Tuning a minibinder against Selenoprotein F

The target is Selenoprotein F from Rhabditida, possibly a single domain of it: MDCRCSANKVEAEHKKYPLAHIEICECNLARFPQVQAFVKSDMVNQWGSHVKVRHVRGTLPTIKLKDVYGETQQTMNIEKWDTDTITEFLNAWIDY

The starting design is a 91-residue minibinder: SRIRRLRRRLARMRRFIMERGRSASLEERRRTRESASRFLEEAAELGLLTDAQVAEIRRFIESTDVDDVEDFRNMLTYFYIKMRRPLRAAD

The predicted pose of the binder on its target:
């Protein structure tokens, strides 16, 4: 009961993912200075290998949340976000 | 209490973002943005945010193009993030 209750307390309200890719393109990254600051600094390293930066030609800044098999489960445009919002989003949705 | 109700609404918003937000109809997205605006004003009335925080969040909500599903989802997720900590700290 207690073990199952603990696990169930986080299931629906706190669905989390083991991996995220932050997709950017250097071709347009300067247009999104907060995203640029995030990915070019140690801020992006807070989650170790659970968060990876990927360079995708032509993309707008995007986070893809992935399952244990590496399959994308959620996609979120982040171009309007500041560094604090990006950080707190990853804290809320990454299982690390 | 008002805070408990807001917390429940925020929890529902988290699920909505990840489960239904991409498929939400335009009418549903409009209602959700209006609901976020009312949520913000209620949180402000309860003293959960500084005036600067309220102004920033209001501007973000008001600048959102709800016809663009990704812009809507970006706004709603931003809102959830900005409200998460103030509501957890309220007691």
């Amino acid at each position: 009961m207690d073990c199952r209750c603990s696990a169930n307390k986080v299931e629906a309200e706190h669905k989390k993912y083991p991996l995220a890719h932050i997709e950017i393109c250097e071709c347009n990254l300067a247009r999104f200075p907060q995203v640029q600051a995030f990915v070019k600094s140690d801020m992006v390293n807070q989650w170790g290998s659970h968060v990876k930066v990927r360079h995708v030609r032509g993309t707008l800044p995007t986070i893809k949340l992935k399952d244990v098999y590496g399959e994308t489960q959620q996609t979120m445009n982040i171009e309007k976000w500041d560094t604090d919002t990006i950080t707190e989003f990853l804290n809320a949705w990454i299982d690390y | 209490s008002r805070i408990r109700r807001l917390r429940r609404r925020l929890a529902r918003m988290r699920r909505f973002i990840m489960e239904r937000g991409r498929s939400a109809s335009l009418e549903e997205r409009r209602r959700t943005r209006e609901s976020a605006s009312r949520f913000l004003e209620e949180a402000a009335e309860l003293g959960l945010l500084t005036d600067a925080q309220v102004a920033e969040i209001r501007r973000f909500i008001e600048s959102t193009d709800v016809d663009d599903v990704e812009d809507f989802r970006n706004m709603l997720t931003y809102f959830y993030i900005k409200m998460r900590r103030p509501l957890r700290a309220a007691d």

All structures and binding effects here are model predictions, and none is an experimental finding.

What impact do the binder mutations R14Y and F60L have on binding strength? Predicted binding strength decreases sharply. In the starting design, R14 on helix 1 hydrogen-bonds to the backbone of target E13, K15 and A92 and lies against target H14 and W93, while F60 on helix 3 rests on target K80. The mutant cannot be placed reliably on the target, and either change could be responsible. The starting design remains the template, the best design so far, on which each trial builds.

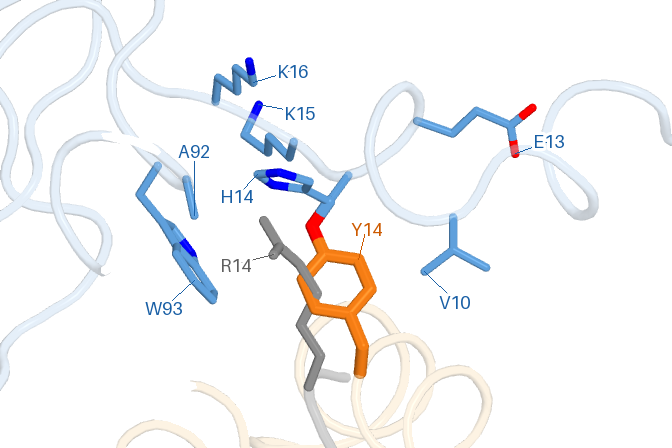
R14Y beside target E13, H14, K15, A92 and W93, with the old side chain gray, the new one orange and target residues blue. The close-ups each come from a single predicted structure, whose polar contacts are dashed; the text counts only contacts that most of the models share.

Does R14L alone make the binder stick better? No, it makes predicted binding worse, and is dropped. Leucine still leans on target H14 and W93, but the hydrogen bonds from this position disappear. Arginine offers both a greasy stem and a tip that donates hydrogen bonds, and leucine probably replaces only the stem.

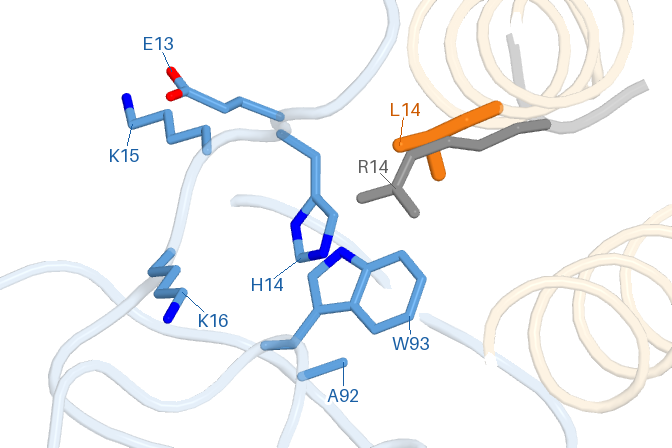
R14L with target E13, H14, K15, A92 and W93.

Which direction does binding move with R14F and I17M? Steeply downward in the prediction, so neither is kept. Binder I17, also on helix 1, only grazes target M76, whereas R14 is heavily engaged. The mutant has no dependable docked structure. Losing the arginine is the likelier cause, though this trial cannot separate the two.

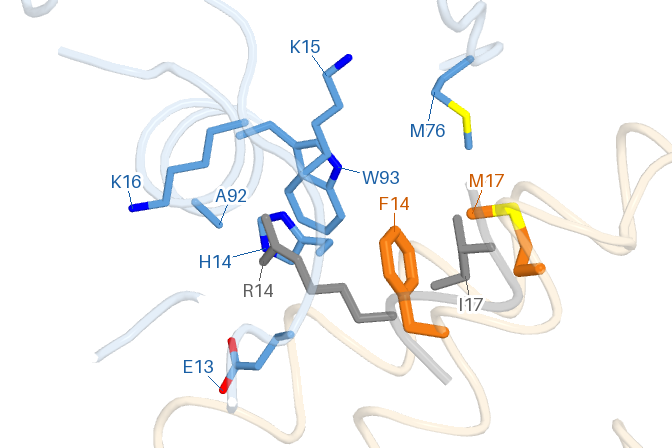
R14F and I17M with target E13, H14, K15, M76, A92 and W93.

How does Y80H affect binding strength? Predicted strength decreases, and the tyrosine stays. Binder Y80, on helix 4, sits against target W93, which histidine hardly reaches. The smaller, more polar ring is probably a poorer cover for the tryptophan.

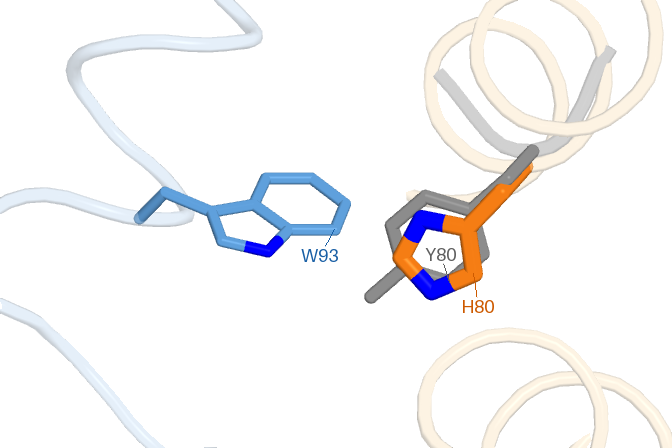
Y80H with target W93.

Do D71W and T77V, both on helix 4, help the binder hold on? No, the pair makes modelled binding worse and is set aside. Binder D71 forms a salt bridge with target K80, which tryptophan trades for packing against target N77, E79 and K80. At binder position 77, valine touches target M76, W81 and F89, just as threonine does. The lost charge pair is the more visible cost, but either mutation may contribute.

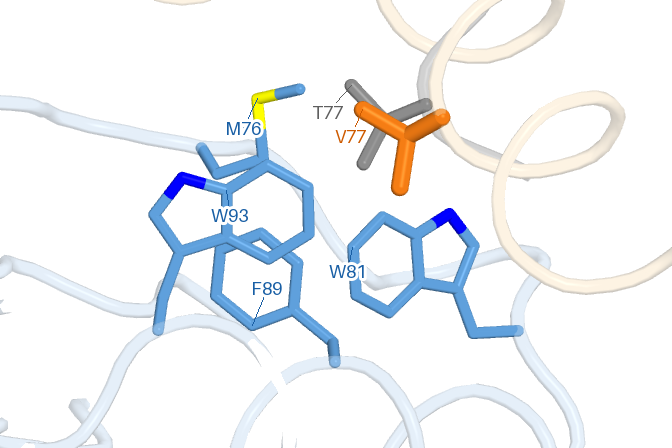
T77V with target M76, W81, F89 and W93.

Which way does R22H shift binding? Nowhere; the prediction stays about flat, and the template is unchanged. Binder R22, on helix 1, hydrogen-bonds to the backbone of target T75, while histidine finds no lasting partner. That bond appears to be dispensable.

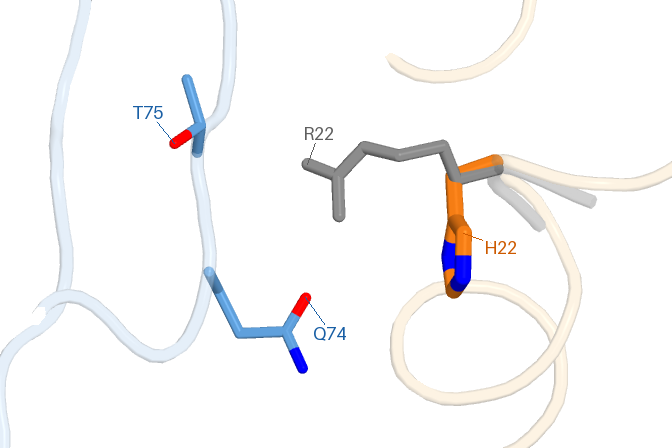
R22H with target Q74 and T75.

What does T77R do to binding strength? Predicted strength falls a long way, and the mutation is discarded. Binder T77 nestles among target M76, W81 and F89, and with arginine there, no convincing complex emerges. A long, charged side chain probably cannot fit among these hydrophobic residues.

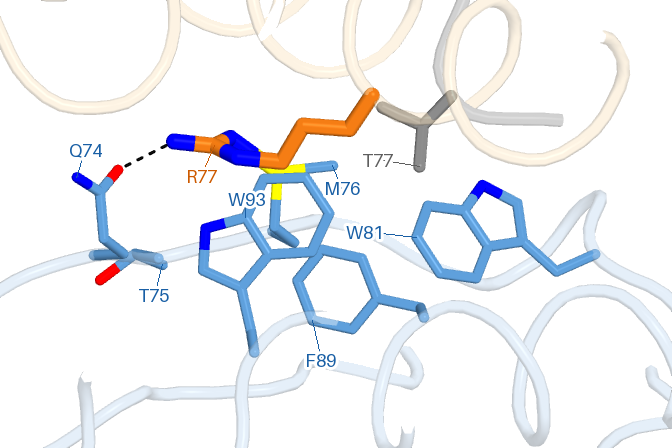
T77R with target M76, W81, F89 and W93.

Does I81V make the binder stick better? Yes, it improves predicted binding, and the mutant becomes the template. Binder I81, on helix 4, packs against target T85, E88, F89 and W93. Valine, one carbon smaller, lets go of W93 but keeps the rest, and neighbouring binder K82 gains a hydrogen bond to target T85. Binder R14 and N74 each give up a hydrogen bond, so the contacts alone do not explain the gain. Perhaps the smaller side chain lets the helix settle more comfortably.

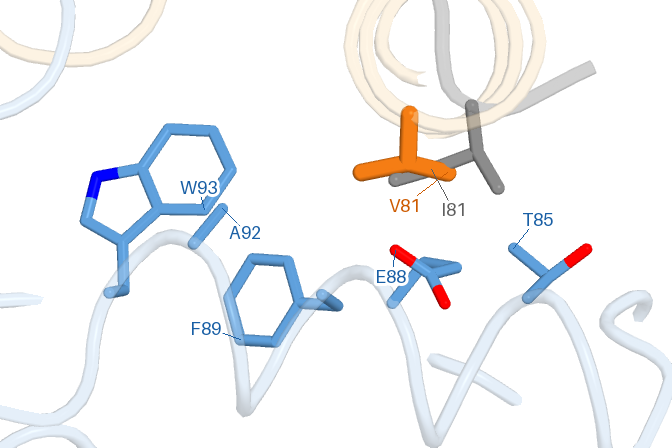
I81V with target T85, E88, F89, A92 and W93.

Where does binding go with D71Q and V81Q? Far downward in the model, so V81 and D71 stay. The mutant yields no trustworthy pose. Glutamine removes the binder charge that pairs with target K80, and also puts a longer, polar group where valine meets target F89. Both are plausible costs, and their shares are unknown.

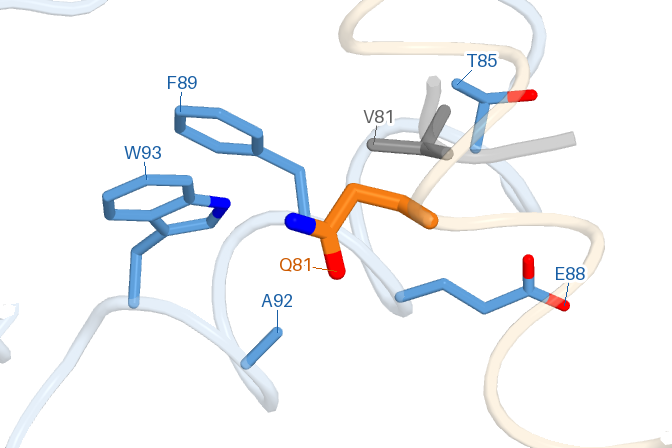
V81Q with target T85, E88, F89, A92 and W93.

What is the impact of T77V by itself, now that the template carries V81? Predicted binding strength decreases greatly, and threonine is retained. Here binder T77 reaches target W93 as well as M76, W81 and F89. Valine loses W93, while binder Y78 loses its contact with target W81 and binder K82 its salt bridge to target D82. Valine and threonine have nearly the same shape, so the hydroxyl may matter, although the contacts show no hydrogen bond from it to the target. A hydrophobic neighbourhood does not always favor the more hydrophobic residue.

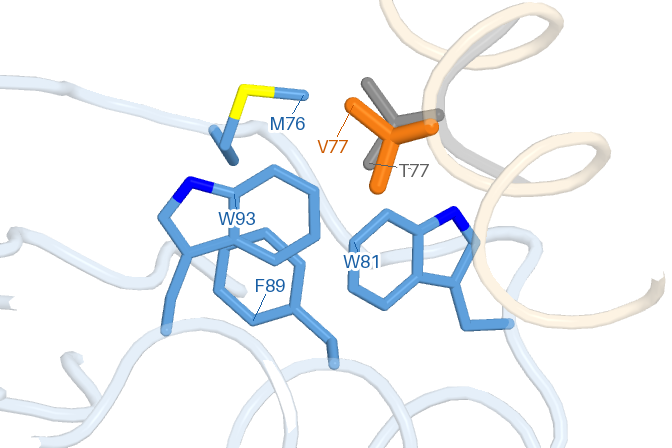
T77V with target M76, W81, F89 and W93.

Do A11V and N74K tighten the binder's grip? No, they make predicted binding much worse, and both are dropped. Binder A11, on helix 1, merely brushes target V10. Binder N74, on helix 4, hydrogen-bonds to target W81 and the backbone of target N77. The mutant has no reliable placement to inspect, but a lysine too long for those close bonds is the more natural suspect.

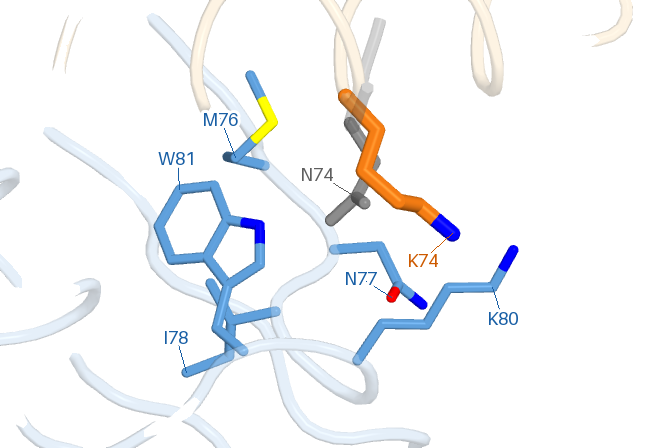
N74K with target M76, N77, K80 and W81.

In which direction do D71P and N74Q take binding? Downward, by prediction, leaving the template as it is. Proline gives up the salt bridge to target K80. The new glutamine lies against target M76 and N77 without making asparagine's hydrogen bonds, and binder M18 and R22 lose their hold on target Q74 and T75. The extra length may push the binder away from this strand, though the proline could equally be at fault.

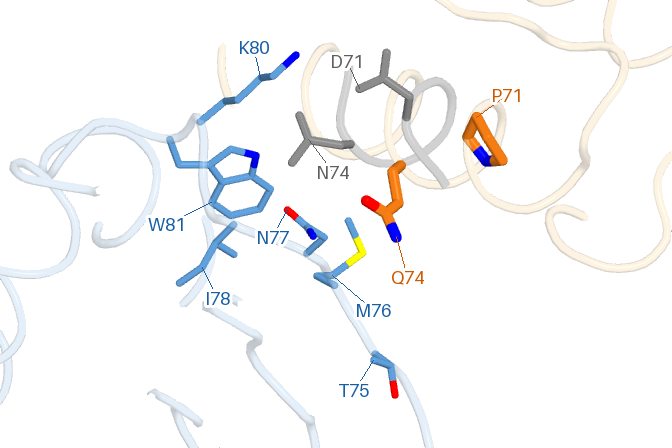
N74Q and D71P with target T75, M76, N77, K80 and W81.

How does binding strength respond to R14V? It is predicted to decrease, so R14 stays. Valine touches target E13, H14 and W93 but cannot bond to the backbone of target K15 and A92. Binder Y80 picks up hydrogen bonds to target E13 and H14, evidently without making up the loss. As with leucine, packing alone seems insufficient here.

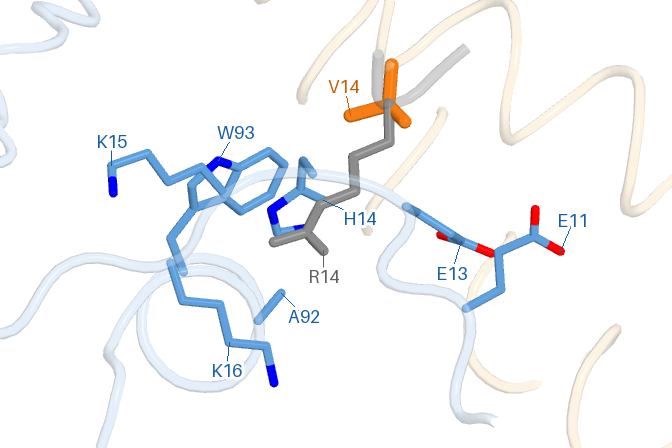
R14V with target E13, H14, K15, A92 and W93.

Do R85K and P86A, toward the end of helix 4, make the binder stick better? Yes, they improve modelled binding, and both enter the template. Binder R85 forms a salt bridge with target E88; lysine still lies against E88 but pairs with target D84 instead. Binder position 86 has no steady contact with the target before or after. Replacing proline, which lacks a backbone NH, may stabilize the helix, so the benefit could come from either mutation.

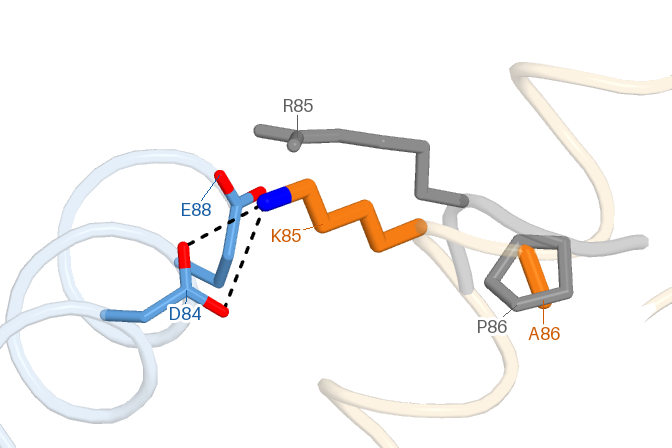
R85K and P86A with target D84 and E88.

Which direction does binding move with M18D and N74S? Upward in the prediction, and both are carried forward. Binder M18, on helix 1, packs against target Y17, Q74 and W93, whereas aspartate forms a hydrogen bond to W93, presumably at the ring NH. Serine at binder position 74 preserves the bonds to target N77 and W81 and adds a backbone hydrogen bond with W81. Binder R84 also gains a salt bridge to target E88. Short polar side chains may suit both sites, but neither mutation is tested alone.

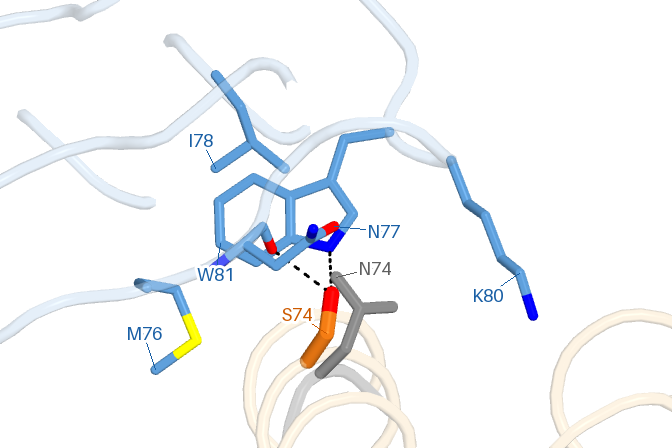
N74S with target M76, N77, K80 and W81.

What effect does Y78K have on binding strength? Predicted strength is essentially unaffected, and the mutation is not adopted. Binder Y78, on helix 4, rests on target W81 and T85. Lysine does the same and adds a hydrogen bond to the backbone of target K80, while binder F60 loses touch with K80 and binder K82 with target D84. The gains and losses may simply cancel.

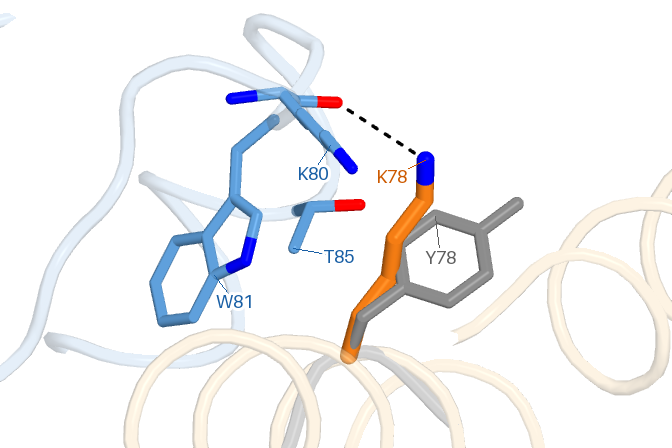
Y78K with target K80, W81 and T85.

Does Y80L give the binder a firmer hold? No, predicted binding stays roughly where it was, and the template keeps Y80. Leucine packs against target W93 as tyrosine does. Set beside the histidine trial, made on an earlier template, this suggests that hydrophobic contact matters more here than an aromatic ring.

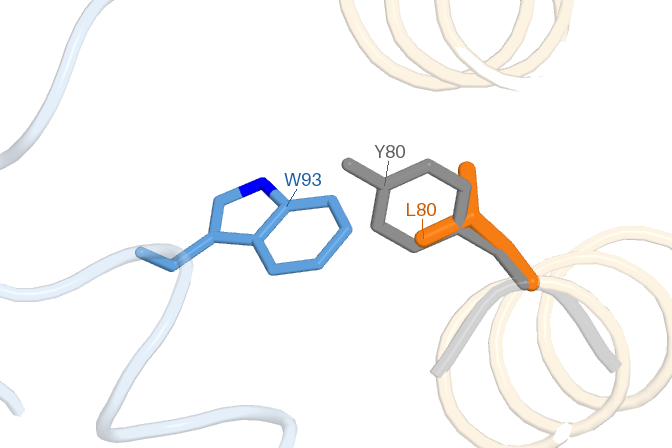
Y80L with target W93.

Which way does binding move with K82T? Hardly anywhere; the prediction is flat, and lysine stays. Binder K82 forms salt bridges with target D82 and D84 and a hydrogen bond with target T85. Threonine keeps none of these, although binder V81 now reaches target W93. Salt bridges exposed to water often contribute little, which may be the case here.

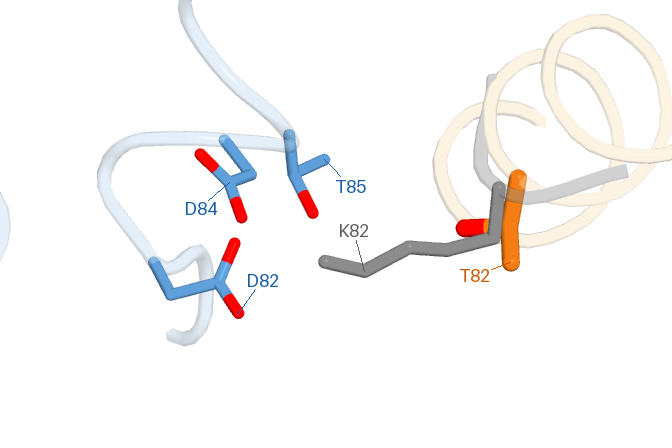
K82T with target D82, D84 and T85.

The best design overall carries M18D, N74S, I81V, R85K and P86A. It is predicted to bind far better than the starting design, with a confidently modelled interface: SRIRRLRRRLARMRRFIDERGRSASLEERRRTRESASRFLEEAAELGLLTDAQVAEIRRFIESTDVDDVEDFRSMLTYFYVKMRKALRAAD

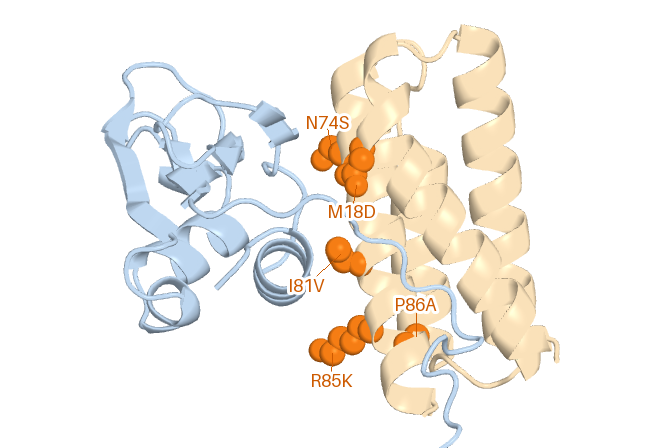
The whole final complex, with the target pale blue, the binder pale orange and the side chains that differ from the start as orange spheres.

The predictions favor a binder that lays helix 4 across target M76, W81, F89 and W93, with compact side chains at the centre: threonine at binder position 77 and valine at 81. Position 80 does well with tyrosine or leucine against target W93. On helix 1, position 14 is best served by arginine, which bonds to the backbone of target K15 and A92.

From mutations made only in pairs, the predictions more tentatively favor a short hydrogen-bonding residue at binder position 74, aspartate at 18, aspartate at 71 facing target K80, and lysine at 85 near target D84 followed by alanine at 86. Binder positions 22, 78 and 82 each tolerate the substitution tried. The choices to avoid, by these predictions, are hydrophobic replacements for R14, arginine or valine at 77, histidine at 80 and, less certainly, longer polar side chains at 74 or 81.